A phenylalanine flanked by acidic residues, on a strand of a DUF3846 domain-containing protein from Bacillales, marks the site addressed here by a nanobody. All structures and binding effects below are computed, not measured.

Target: MKFYVISFDTKLFKMNAEVIKIEWAIHDIYYELSSILGSDSLEFVDFNDEVVMVIDEDGKFKKNNPIFRVITDDGITLDLAGKILFARNVENEFSTDIGSIMAEDIFYLRNNLNIQLLGVVKGE

Starting nanobody: DVQLQASGGGSVQAGGSLRLSCVASQNLSRFFSMGWYRQVPGSQRERVALISRGTAGSAGSVEGRFTISRDNAKNSIYLQMNNLKPEDSAVYYCRARGRSKYWGQGTQVTVSS

Folding the sequences together gives this model.
Amino acid sequence: MKFYVISFDTKLFKMNAEVIKIEWAIHDIYYELSSILGSDSLEFVDFNDEVVMVIDEDGKFKKNNPIFRVITDDGITLDLAGKILFARNVENEFSTDIGSIMAEDIFYLRNNLNIQLLGVVKGE
Amino acid sequence: DVQLQASGGGSVQAGGSLRLSCVASQNLSRFFSMGWYRQVPGSQRERVALISRGTAGSAGSVEGRFTISRDNAKNSIYLQMNNLKPEDSAVYYCRARGRSKYWGQGTQVTVSS
Repeated sequence: MKFYVISFDTKLFKMNAEVIKIEWAIHDIYYELSSILGSDSLEFVDFNDEVVMVIDEDGKFKKNNPIFRVITDDGITLDLAGKILFARNVENEFSTDIGSIMAEDIFYLRNNLNIQLLGVVKGE
Repeated sequence: DVQLQASGGGSVQAGGSLRLSCVASQNLSRFFSMGWYRQVPGSQRERVALISRGTAGSAGSVEGRFTISRDNAKNSIYLQMNNLKPEDSAVYYCRARGRSKYWGQGTQVTVSS
């Protein structure tokens, strides 16, 4: 299972993009997402009909987390804190599950994702 | 097991305002995000606003005239629509996403010139 992940490299002061590959584990997918994002509280925001962004729900309260401005494919502007994980929505009649990002999505995101680093979360 | 009830639609003249409401049958904390969509007959549904626990936003197509909000105590989200235009006429739907997706029934908004 693959995910496309945007993060901020504090040493190089730049955004990173990477593909993370996960082999099947004995835990459900939500456990794996929590491990990648470093949070038990996840937030899911549709990027388009097929692709979902997954972030740490509490990321905006964590000092020095990056703040990214993202414009979704359908034109919604969002300010998201922390790592941003891109996955697929797997739709069926009764549920929406999380699936592997596909090669065509990775190619699209690398070339077309509208994202800007705005800064970092300030402490309270 | 989750129901969403949308309301607040109606007829209004251009330049007017409406506030849509969507009441969930369960606590909003069960959802990762919620949003408002609209549909004109013969077209696909268009997302006009979304709200999550940490963020909210609206579509560029509504030019900042629509504001989404949430009241957890009332298990509700709202869409404040200001300076309405005839092109905003549509059926408006609310949506909630948890590990499943849920749609409300539509509420008609009609804006006359």

Numbering is sequential along each chain, with no antibody scheme applied. At the start, the binder's CDR1 lies against that phenylalanine, target F44. CDR2 meets target E43, E57 and the hydrophobic V45, I76, L78 and L80, while CDR3 arginines pair with target D46 and D28. Each mutant is made from the incumbent, the best design so far, and compared with it. Edits always name binder residues.

Q: What do G57N in CDR2 and R97L in CDR3 do together?

A: Predicted binding is far weaker. G57 only grazed target I76, T77 and L78, whereas R97 made a salt bridge to target D46 and a hydrogen bond to N89. The mutant has no reliable pose, so neither edit can be singled out.

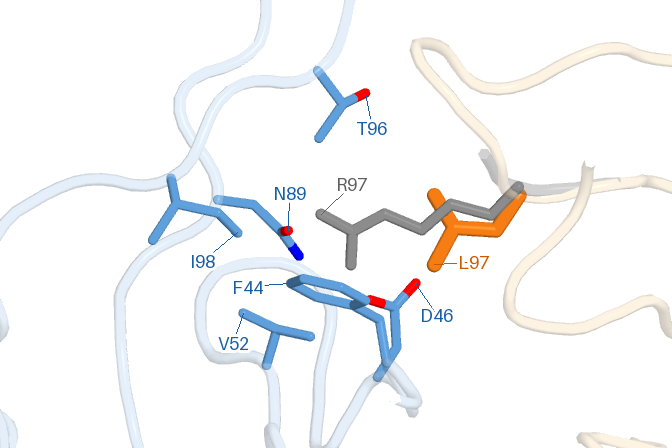
R97L on the earlier pose, near target D46 and N89, with the old side chain gray, the new one orange and target residues blue. Here and below, any dashes link polar atoms that lie close in one sampled model; the text counts only contacts that most of the models share.

Q: How does L50K in CDR2 fare alongside R97F?

A: The pair is predicted to be severely damaging. L50 rested on target V45, I76 and L78, a greasy patch that would plausibly resist a charge, and phenylalanine cannot keep R97's salt bridge. With no convincing pose, either could be responsible.

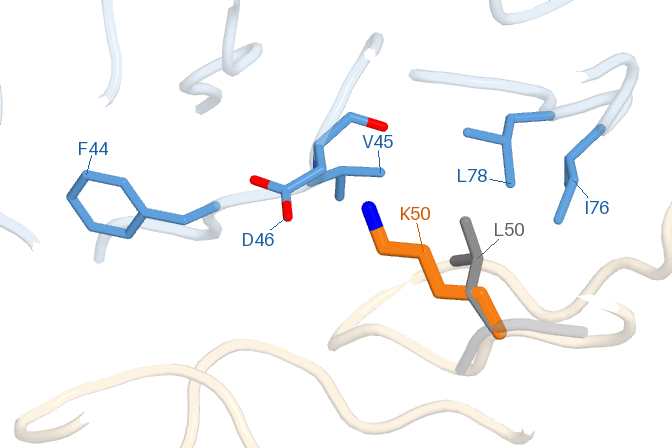
L50K on the earlier pose, beside target V45, I76 and L78.

Q: What follows from S100T in CDR3?

A: Predicted binding is about unchanged, and the starting design stays. Serine hydrogen-bonded to the backbone of target F94 and lay against S95; threonine merely brushes E91. New contacts elsewhere, including binder T55 with target E43, may compensate.

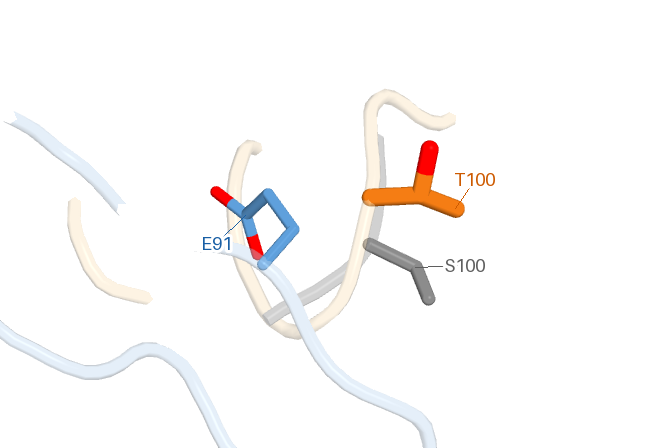
S100T near target E91, with the old binder laid onto the new pose.

Q: And R99F, in the same loop?

A: It is predicted to be tolerated, without benefit. Phenylalanine gives up the salt bridge to target D28 but keeps the contact with Y30 and the backbone hydrogen bond with T96. That bridge therefore seems dispensable.

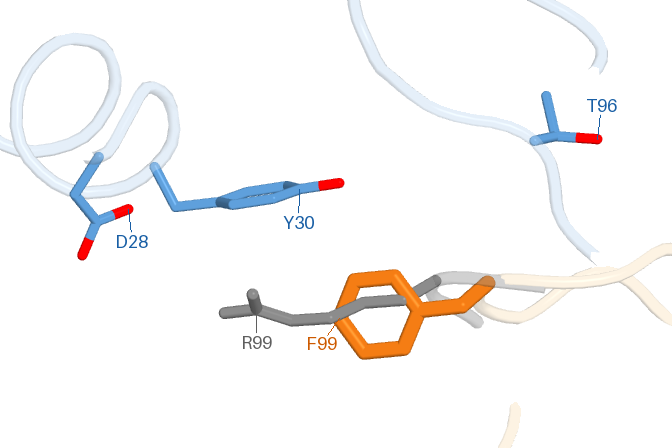
R99F with target D28, Y30 and T96.

Q: What happens with R53Y in CDR2 plus R97D?

A: The mutant scores level with the incumbent and is not kept. Y53 trades a salt bridge to target E57 for a hydrogen bond, lies against E43 and bonds to it through the backbone. D97 puts a negative charge near target D46, and binder R95 loses its bridge there. Gains and losses may cancel.

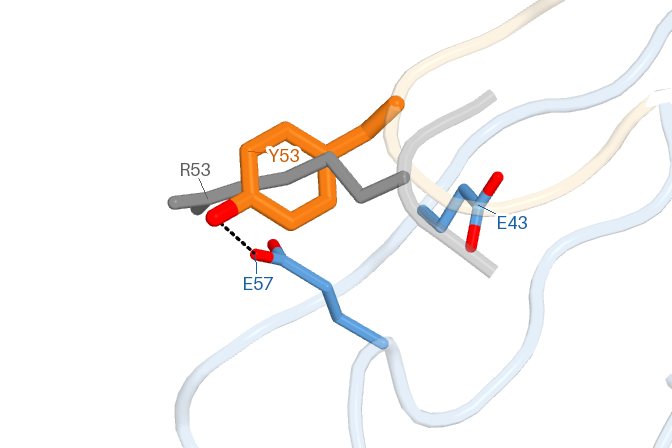
R53Y with target E43 and E57.

Q: How about A56P in CDR2 with S100D?

A: A large predicted loss results, with no dependable pose. A56 hardly reached target T77 and L78, while S100 contacted F94 and S95. Proline might distort CDR2, or aspartate might be repelled by this acidic target; the pair cannot tell us which.

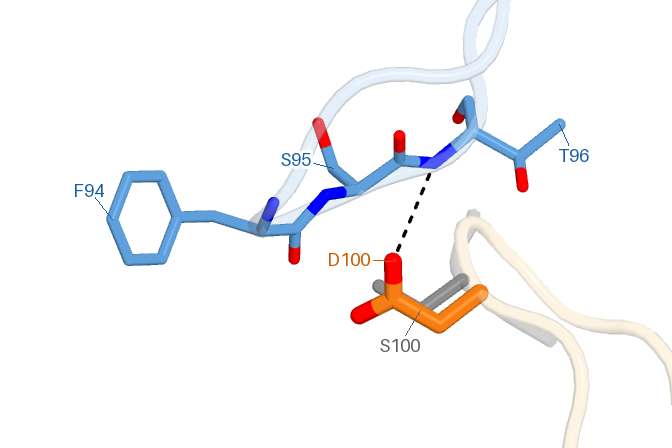
S100D with target F94, S95 and T96.

Q: What is the effect of S52T in CDR2?

A: Predicted binding is stronger, and this mutant becomes the incumbent. Threonine keeps serine's hydrogen bond and packing with target E43. Binder R53 adds a backbone hydrogen bond to E43, and binder R97 reaches target V52. The extra methyl group may steady the loop while preserving the hydroxyl.

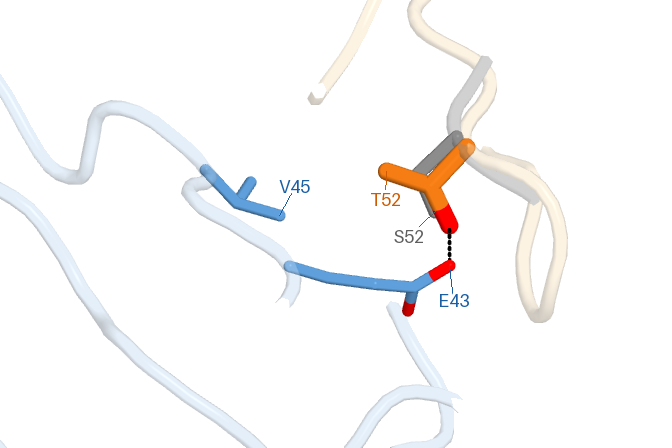
S52T with target E43 and V45.

Q: What do L50P and T52P do to CDR2?

A: They bring a steep predicted loss and leave no trustworthy pose. L50 covered target V45, I76 and L78, and T52 bonded to E43. Proline has neither leucine's reach nor threonine's hydroxyl, and two so close together could also deform the backbone.

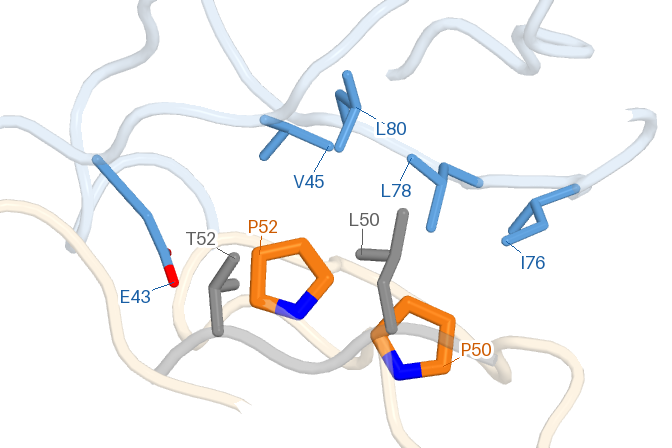
T52P and L50P with target E43, V45, I76, L78 and L80.

Q: How does S33V in CDR1 compare?

A: It scores below the incumbent. Serine hydrogen-bonded to the backbone of target F44, which valine only skims, and binder R97 loses touch with target V52. A small polar group probably suits this exposed strand backbone better than a branched hydrocarbon.

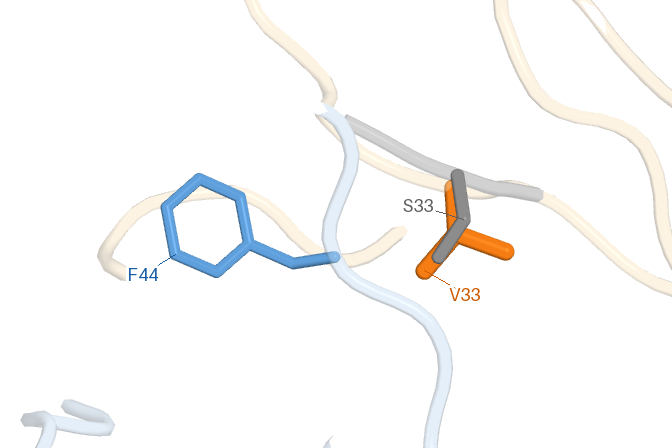
S33V beside target F44.

Q: What comes of G54R and S58Y, both in CDR2?

A: A predicted gain, and both edits pass into the incumbent. R54 retains glycine's backbone hydrogen bonds to target E43 and K60, lies against E43, E57 and F61, and forms salt bridges with E57 and D58. Where S58 scarcely met the target, Y58 makes a backbone hydrogen bond with T77, though binder G60 loses its own with target G75. Arginine suits the acidic loop, but the credit cannot be divided.

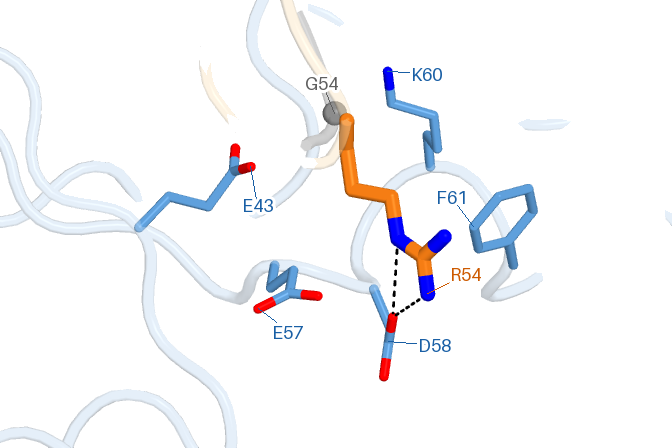
G54R with target E43, E57, D58, K60 and F61.

Q: Where does F32G in CDR1, combined with L50I, lead?

A: To weaker predicted binding. Glycine removes the ring that lay on target Y30 and F44. Isoleucine contacts target I76 and L78 where leucine had V45 and I76. Binder T52 and R54 also lose hydrogen bonds to target E43, and new packing elsewhere apparently fails to make up for these losses.

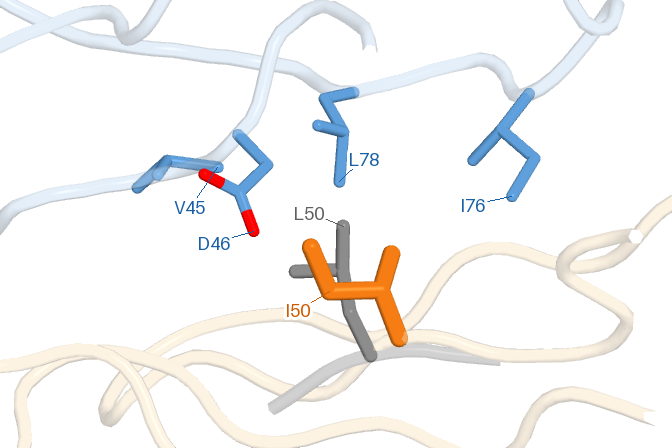
L50I with target V45, D46, I76 and L78.

Q: What does S100N do?

A: It is predicted to be neutral and is not adopted. By now S100 only brushes target F94, S95 and T96, and asparagine settles against S95. As with threonine, an uncharged polar substitute seems to matter little here.

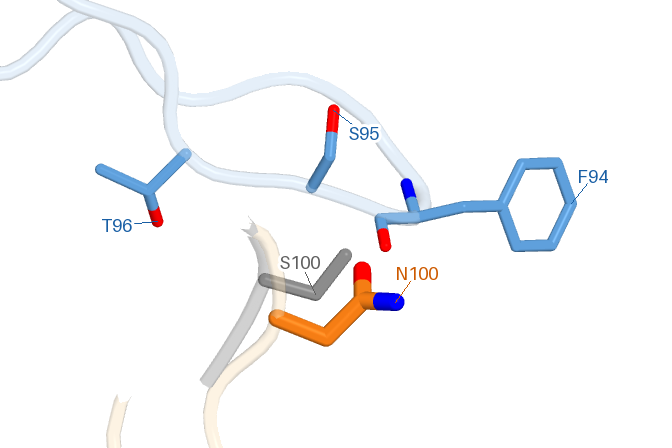
S100N with target F94, S95 and T96.

Q: What about A56T?

A: Predicted binding stays about the same, as does the incumbent. Alanine and threonine both make only glancing contact with target T77 and L78, so the added hydroxyl appears to find no partner.

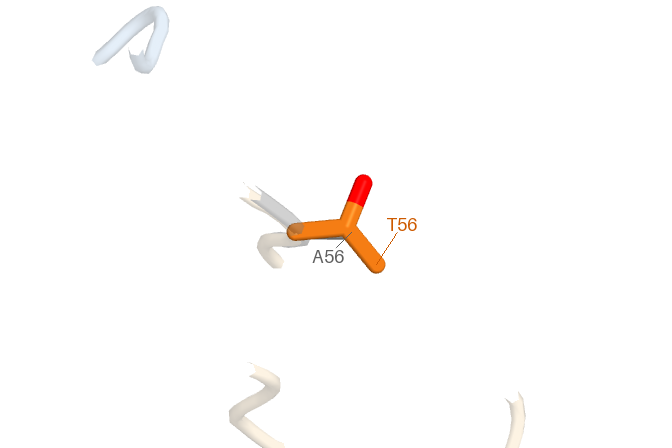
A56T, with no target residue close enough to be drawn.

Q: How does F32Y fare when paired with R97D?

A: The combination is predicted to be advantageous and becomes the incumbent. Y32 keeps a ring on target F44, contacts T96 in place of Y30, and hydrogen-bonds to D46. D97 gives up arginine's bonds to target D46 and N89 and sits near D46 with the same charge, but binder K101 switches its salt bridge from target E91 to D46. Tyrosine and lysine may offset the repulsion; neither edit is tested alone.

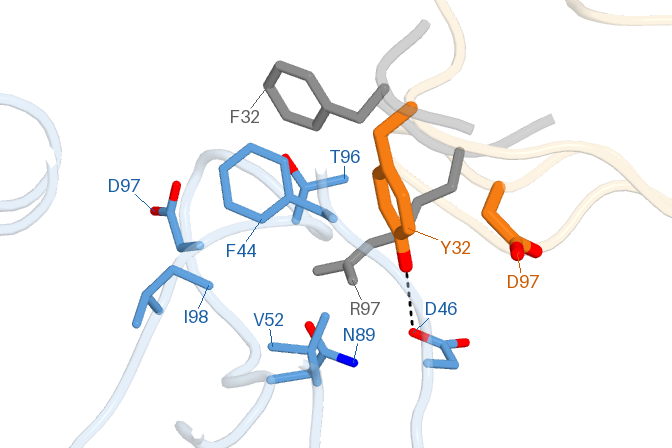
F32Y and R97D with target F44, D46, N89 and T96.

Q: What is the result of R54I with Y58I?

A: The mutant scores far below the incumbent. I54 touches target E43, I55 and E57 but lacks arginine's salt bridges and backbone hydrogen bonds, and I58 loses the backbone bond with target T77. Binder T52, R53 and T55 all shed hydrogen bonds to target E43. Although R53 gains a salt bridge there, the loop's polar network seems largely undone.

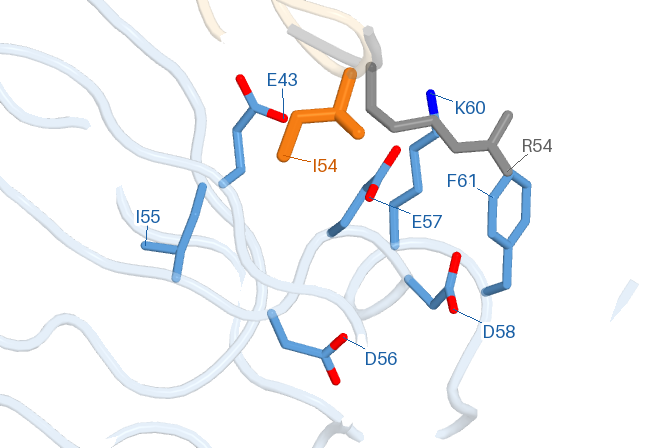
R54I with target E43, I55, E57, D58, K60 and F61.

Q: What does G57N do on its own?

A: Predicted binding is much weaker, and the nanobody takes a different pose. Glycine barely reached target I76, T77 and L78, and asparagine finds no stable partner, so lost contacts explain little. The loop may need glycine's flexibility or small size. This edit could also account for the earlier loss with R97L.

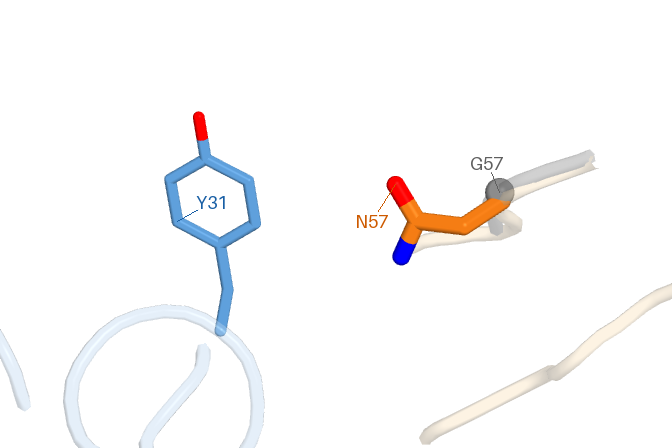
G57N near target Y31, with the old binder laid onto the new pose.

Q: How do T52N and R99Q perform together?

A: They give a predicted loss. N52 lies against target E43 but hydrogen-bonds to the backbone of F44 instead, and binder L50 slips off target V45. Position 99 only grazes target F94, S95 and T96 with either side chain, making T52N the likelier, though unproven, cause.

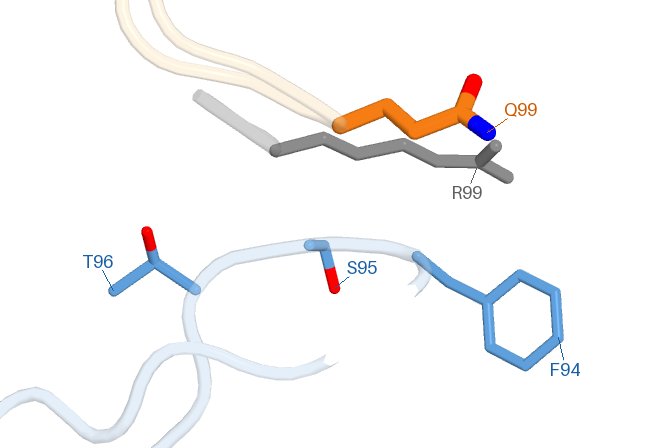
R99Q with target F94, S95 and T96.

The best design overall carries F32Y, S52T, G54R, S58Y and R97D. Its predicted binding is far stronger than that of the starting nanobody, and its interface is modelled with confidence.

Final nanobody: DVQLQASGGGSVQAGGSLRLSCVASQNLSRFYSMGWYRQVPGSQRERVALITRRTAGYAGSVEGRFTISRDNAKNSIYLQMNNLKPEDSAVYYCRADGRSKYWGQGTQVTVSS

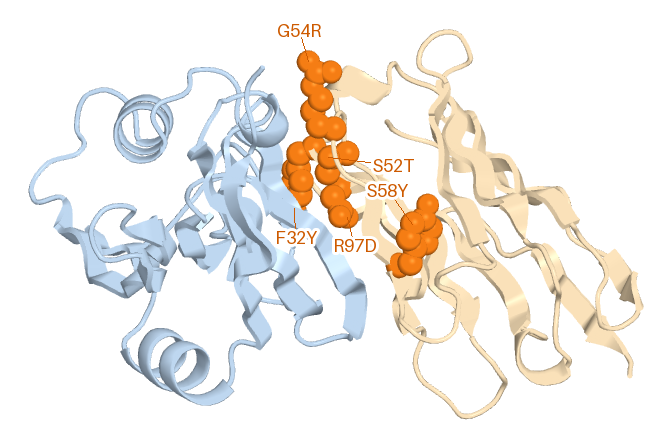
The final complex, with the target pale blue, the binder pale orange and side chains that differ from the start as orange spheres.

The predictions favor a binder whose CDR2 carries much of the interface. That means threonine at 52 and 55 hydrogen-bonding to target E43, and arginine at 53 and 54 facing the acidic E57 and D58 loop. Leucine at 50 covers target V45, I76 and L78, framework R47 pairs with target D74, and the backbone of Y58 bonds to target T77.

Around target F44 and D46, they favor an aromatic ring at binder position 32, serine at 33, and positive partners for D46 such as binder R95 and K101. Arginine at 97 is not essential, though aspartate there is never shown to help by itself. Positions 56, 99 and 100 tolerate the single edits tried, with no predicted gain.

The clearest edits to avoid are G57N and S33V. On the evidence of paired edits only, the predictions also disfavor prolines in CDR2, a charge at 50, asparagine at 52, isoleucine at 54 and 58, and removing the ring at 32.